Student: The target is sorcin: MVQRDMSGTLGFNEFKELWAVLNGWRQHFINFDSDRSGTVDPQELQKALTTMGFRLSPQAVTAVAKRYSTHGKITFDDYIACCVKLRALTDSFRRRDTSQQGVVNFPVDAFIQCVMSI

The starting antibody Fv, with each chain numbered sequentially, is: VH: EVQLVESGGGLVQPGGSLRLSCAASGFTFSSHWMNWVRQAPGKGLEWVGQIDNKRYDGTTHYAESVKGRFTISRDDSKNSLYLQMNSLKTEDTAVYYCARVATPYDQGLDYWGQGTTVTVSS VL: DIVMTQTPLSLSVTPGQPASISCKSSQSLQNYDGKNNLNWVLQKPGQSPQRLIYEASNRESGVPDRFSGSGSGTDFTLKISRVEAEDVGVYYCMQSILPTTFGQGTKLEIK

Co-folded model of the target and the binder:
């Protein structure tokens, strides 16, 4: 996420950075919306997420697709919500992954605090 | 220290089969995704494929040029990576390297073995 | 597949002089977090490849600070501030968005 200035509001430069990130995510969605329906299926979602550097197991992709789809389709708004959530989860996880092995020991309270604040 | 040692290369006729091995040591092999990369004589590097670790279901990925003919597997109990090559072609002649993916976040290849030579000729 | 294009393909440098190698990708290598999936790999004569730079600009442990990487998106550069005899070899850029692809290589020689 774009870092806010010390005033607690988004400055012009922080807004430009956020807009650039969202445009990149939008372009990935457009690239995989092959029938131009404004929606992608779970397989197209997986390809888009992988291209953006989210490496998820098949089970993780299934869980994400189930959470963010309606009747097997993911809209652009759902896709953006998905990317925001995945980035937040990955960033929070990575900050605690000092060995960078993809595994973190979470105390139960810290895990709940982390997940519920995202 | 991280070490990757390939073996099993040799001379084989077109249409033949060969199995390469890569012995890993000095790191937790089961935590890493692993790759095969090859280099034809006098040519650049060409990716062959990747196998993910168990947490990613051991999913395999292949270059189009080898899909259907090559199979990547791993045995975490033996710290070993394998490449089964079937229906070999002269174009498969190369030095074959195994290489380690650094981390789930840095998905580049941070350590490479010394390679094993495969020659496919009549 | 992401095509990686290196220039020049061959480079002859006087010892102590700088060297610069360009790598261009056919699509952005920038991840969701803004980091770039771009690596530089050196293969010295008779040796296997070794990684020099990851995430476009981070040096691997043990790599001299005369090596620096820069760039983002589709345009990347490897610079050697003062070329030494031990720097001879073939330099490859590579990207790790599957399927992994490499540039053609840049052969660095001392003249």

Tutor: All the structures and binding outcomes we discuss are predictions from a modeled interface, not measurements.

Student: What does the first step, heavy S31G, do?

Tutor: Predicted binding stays about the same, so the starting design remains the baseline. This CDR-H1 serine only grazes target Q101, and glycine makes no steady contact, so there seems to be little to lose.

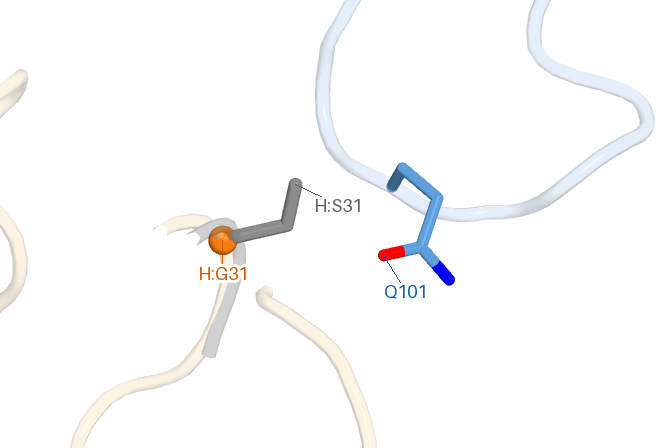
Heavy S31G beside target Q101, with the old side chain in gray, the new in orange and target residues in blue. Dashes in these pictures mark polar contacts in a single prediction; some don't hold up in repeat predictions, and the text doesn't count them.

Student: What about light Y32P?

Tutor: It is predicted to weaken binding and is dropped. The CDR-L1 tyrosine rests against target M52, G53, F54, R87 and T90, with a backbone-to-backbone hydrogen bond to M52. Proline keeps only the contacts with G53 and F54. It lacks both a large aromatic ring and a backbone NH, and either could matter.

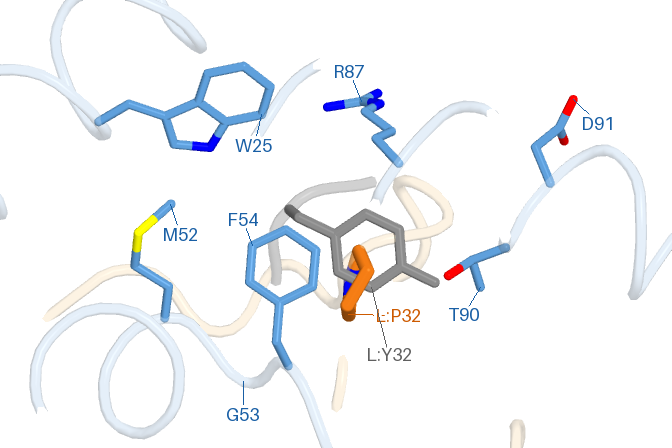
Light Y32P with target M52, G53, F54, R87 and T90.

Student: And heavy D57S?

Tutor: That is computed to be neutral, and the baseline stands. In CDR-H2, aspartate lies against target P58, whereas serine hydrogen-bonds to target Q59. Heavy S31 also settles against target Q101. The exchange appears roughly even.

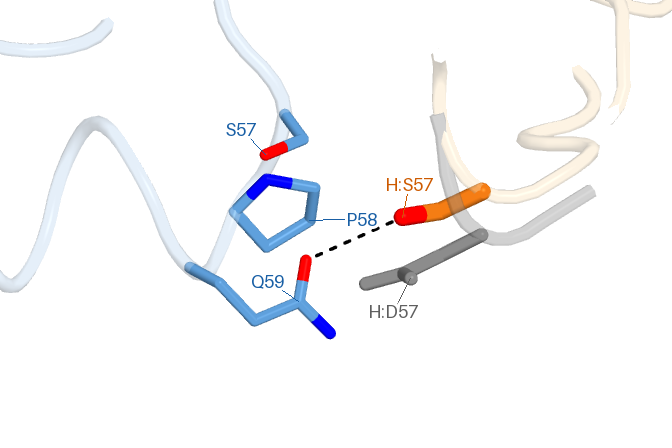
Heavy D57S with target S57, P58 and Q59.

Student: How does heavy S31H fare?

Tutor: It leaves predicted binding essentially unchanged and is not kept. Histidine touches and hydrogen-bonds to target Q101, which serine hardly reaches. Since glycine, serine and histidine perform alike, this contact probably contributes little.

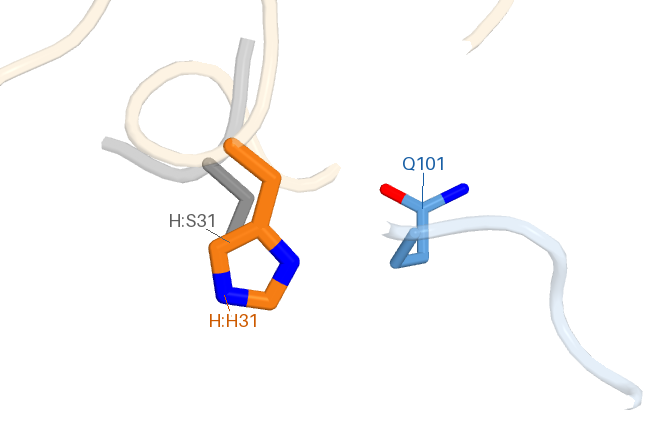
Heavy S31H beside target Q101.

Student: What happens with heavy T59E and heavy P104R together?

Tutor: The pair makes little computed difference, so neither is carried forward. Heavy position 59, in CDR-H2, has no steady target contact either way. In CDR-H3, proline rests on target Q101. Arginine touches target Q101 and G102, hydrogen-bonds to the backbone of target F54 and R55, and forms a backbone-to-backbone bond with target Q100. The contacts don't explain why these additions bring no gain.

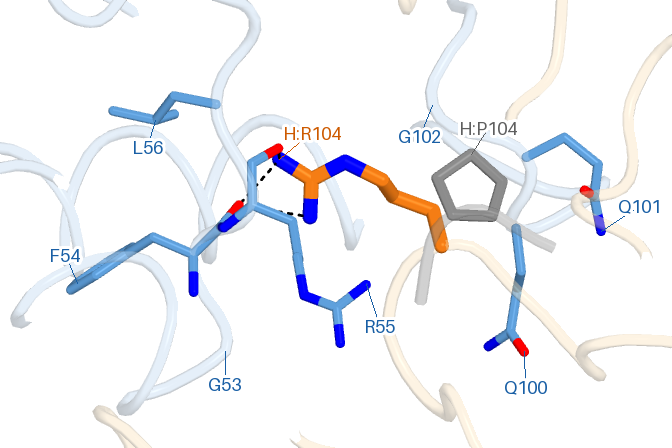
Heavy P104R with target F54, R55, Q100, Q101 and G102.

Student: And heavy D57E combined with light N31Q?

Tutor: This step is predicted to strengthen binding, and both edits enter the baseline. Heavy E57 keeps the contact with target P58 and adds a hydrogen bond to the backbone of target Q59. In CDR-L1, glutamine sits against target M52 and G53, which asparagine only brushes. Each edit adds one methylene while preserving the chemistry, so longer reach may help, but we can't credit either alone.

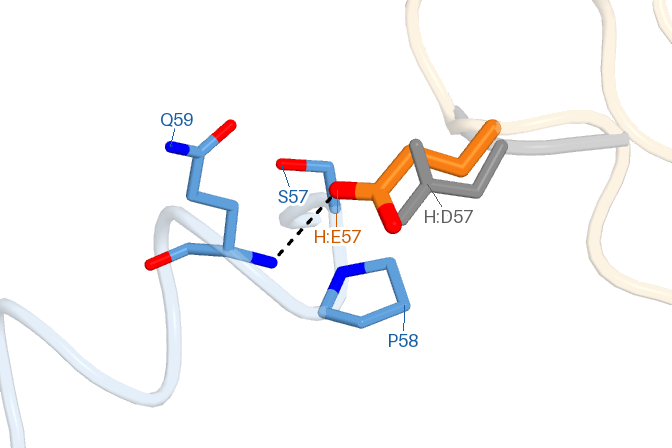
Heavy D57E with target S57, P58 and Q59.

Student: What does heavy P104I do?

Tutor: Computed binding holds about level, and proline stays. Isoleucine contacts target G102 instead of Q101, while heavy S31 gains contact with target Q101 and light Y32 loses target T90. Alongside the arginine variant, this suggests a tolerant position.

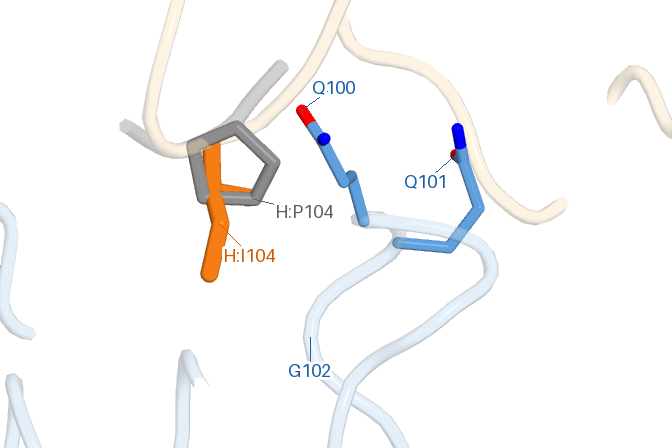
Heavy P104I with target Q100, Q101 and G102.

Student: How about heavy Y105N?

Tutor: It is computed to be strongly unfavorable and is discarded. This CDR-H3 tyrosine lies against target R94, D97 and Q100 and hydrogen-bonds to D97. With asparagine, the predicted complex is too uncertain to describe new contacts. Plausibly, a short amide cannot replace the ring's broad surface and the hydroxyl's reach.

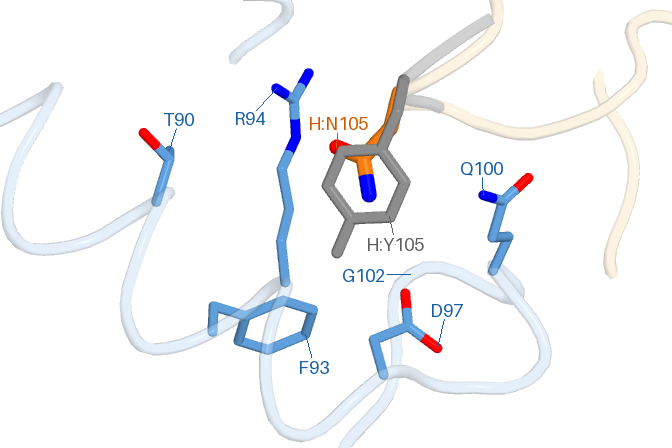
Heavy Y105N with target R94, D97 and Q100.

Student: What comes of heavy R55A?

Tutor: Binding is predicted to strengthen, so alanine joins the baseline. The CDR-H2 arginine leans on target V103, which alanine only skims. Elsewhere, heavy D52 gains a salt bridge and heavy H61 a hydrogen bond, both with target R55. Heavy Y56 loses its hydrogen bond to that residue's backbone and its contacts with target L56 and S57. Removing a bulky positive side chain may let the loop settle better around the target's own arginine.

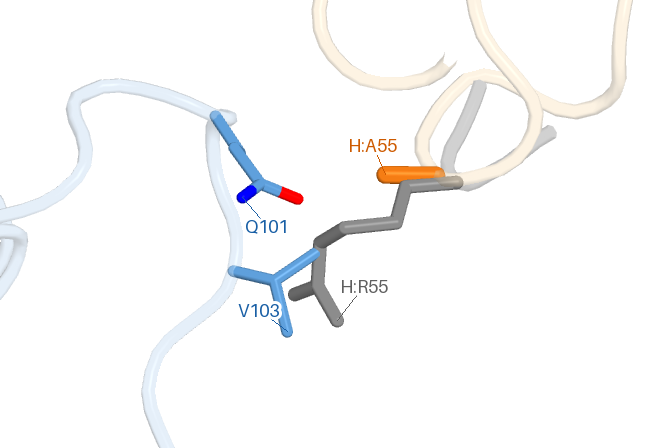
Heavy R55A with target Q101 and V103, the old binder laid onto the new pose.

Student: And light Y32N?

Tutor: The edit is computed to be unfavorable, so tyrosine stays. In this baseline, it contacts target M52, F54, R87 and T90 and hydrogen-bonds to target W25, M52 and R94. Asparagine makes hydrogen bonds with M52 and R87 but nestles only against F54. Light Q30 also loses its bonds to target A20 and H28. Small polar contacts apparently cannot substitute for the ring.

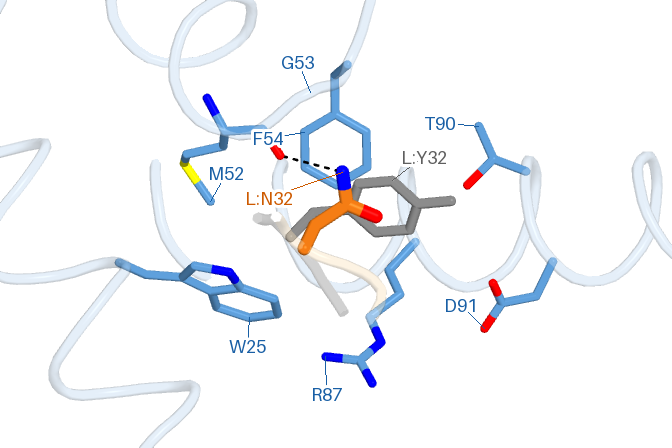
Light Y32N with target W25, M52, F54, R87 and T90.

Student: What is the effect of light Q30I?

Tutor: It is predicted to weaken binding and is left out. This CDR-L1 glutamine hydrogen-bonds to the backbone of target A20 and, through its own backbone, to target H28. Isoleucine, whose side chain cannot hydrogen-bond, merely grazes H28. Heavy D52 and H61 also lose their links to target R55, although heavy E57 gains bonds to target S57 and Q59. The glutamine may help position the whole binder.

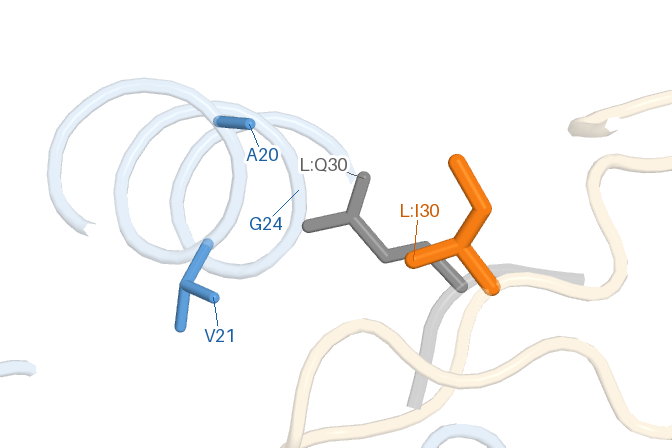
Light Q30I with target A20, V21 and G24.

Student: What about heavy T103R with light Y32D?

Tutor: Together they are predicted to weaken binding greatly, and neither is kept. In CDR-H3, arginine retains threonine's contact with target Q100 and adds a hydrogen bond to it. Aspartate at light 32 keeps only target F54 from the tyrosine's many partners. That loss is the likelier cause, given the other variants there, but this step doesn't separate the edits.

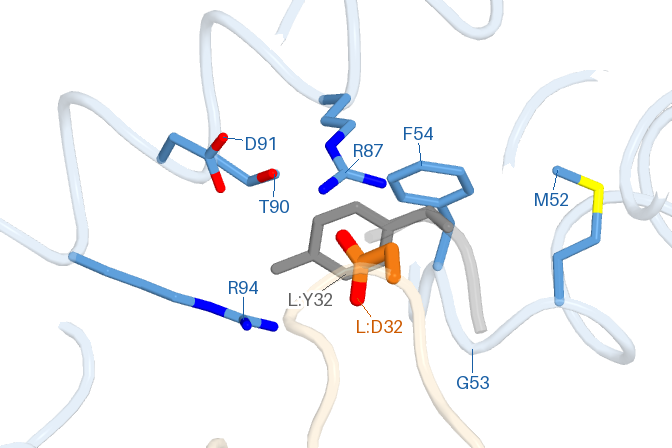
Light Y32D with target M52, F54, R87, T90 and R94.

Student: How does heavy Q107R turn out?

Tutor: It is computed to be favorable and becomes part of the baseline. The CDR-H3 glutamine scarcely reaches target G53 and R55. Arginine rests against G53 and hydrogen-bonds to its backbone, though heavy H61 loses its bond to target R55. A long hydrogen-bond donor probably suits the backbone carbonyl of this target loop.

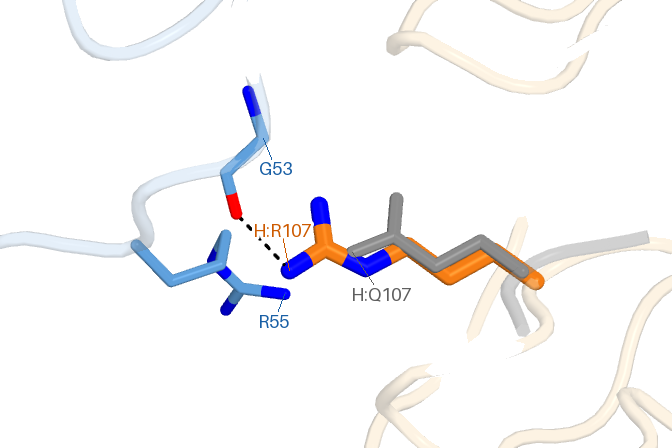
Heavy Q107R with target G53 and R55.

Student: And light Y32W?

Tutor: That is computed to be highly unfavorable, so the baseline holds. Tryptophan preserves the backbone hydrogen bonds with target W25 and M52 and most ring contacts, trading target G53 for D91, but loses the hydrogen bond to target R94. Light Q27 and Q31 lose bonds to target N31 and T51, respectively, and heavy R107 no longer rests against target G53. The larger ring may displace its neighbors, so being aromatic seems insufficient here.

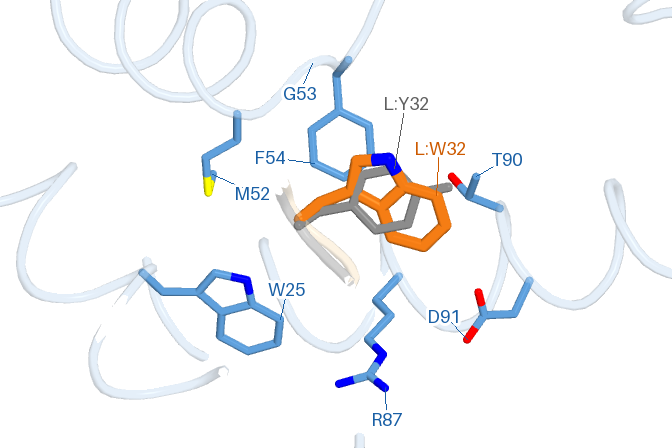
Light Y32W with target W25, M52, F54, R87, T90 and D91.

Student: Which design is best overall?

Tutor: The one carrying heavy R55A, D57E and Q107R with light N31Q. Its interface is confidently modeled, and it is predicted to bind far more strongly than the start: VH: EVQLVESGGGLVQPGGSLRLSCAASGFTFSSHWMNWVRQAPGKGLEWVGQIDNKAYEGTTHYAESVKGRFTISRDDSKNSLYLQMNSLKTEDTAVYYCARVATPYDRGLDYWGQGTTVTVSS VL: DIVMTQTPLSLSVTPGQPASISCKSSQSLQQYDGKNNLNWVLQKPGQSPQRLIYEASNRESGVPDRFSGSGSGTDFTLKISRVEAEDVGVYYCMQSILPTTFGQGTKLEIK

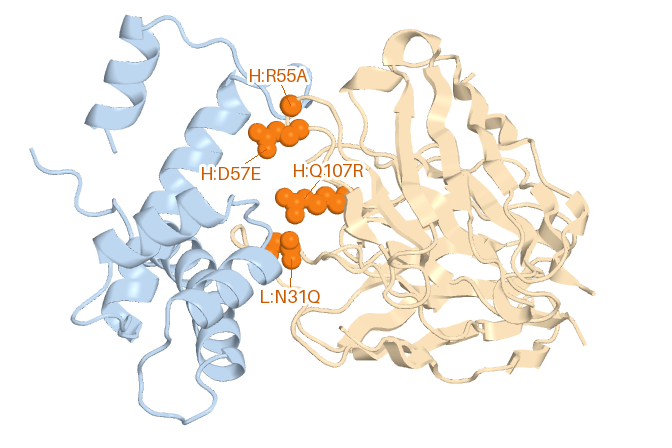
The final complex, with sorcin in pale blue, the binder in pale orange and side chains that differ from the start as orange spheres.

Student: So what does this target want from a binder?

Tutor: The predictions favor two tyrosines as anchors: light Y32 against target M52 to F54, R87, T90 and R94, and heavy Y105 against target R94, D97 and Q100. Around them, they favor a hydrogen-bonding glutamine at light 30, a long donor such as arginine at heavy 107 to reach the backbone of target G53, and a small side chain at heavy 55. Glutamate at heavy 57 and glutamine at light 31 are supported only as a pair, and only the glutamine keeps steady contacts in the final model.

Heavy 31 and 104 look tolerant, with extra contacts there bringing no computed gain. The things to avoid are a bulky positive residue at heavy 55, a branched hydrophobic one at light 30, and replacing either anchor tyrosine, even with tryptophan in the case of light Y32.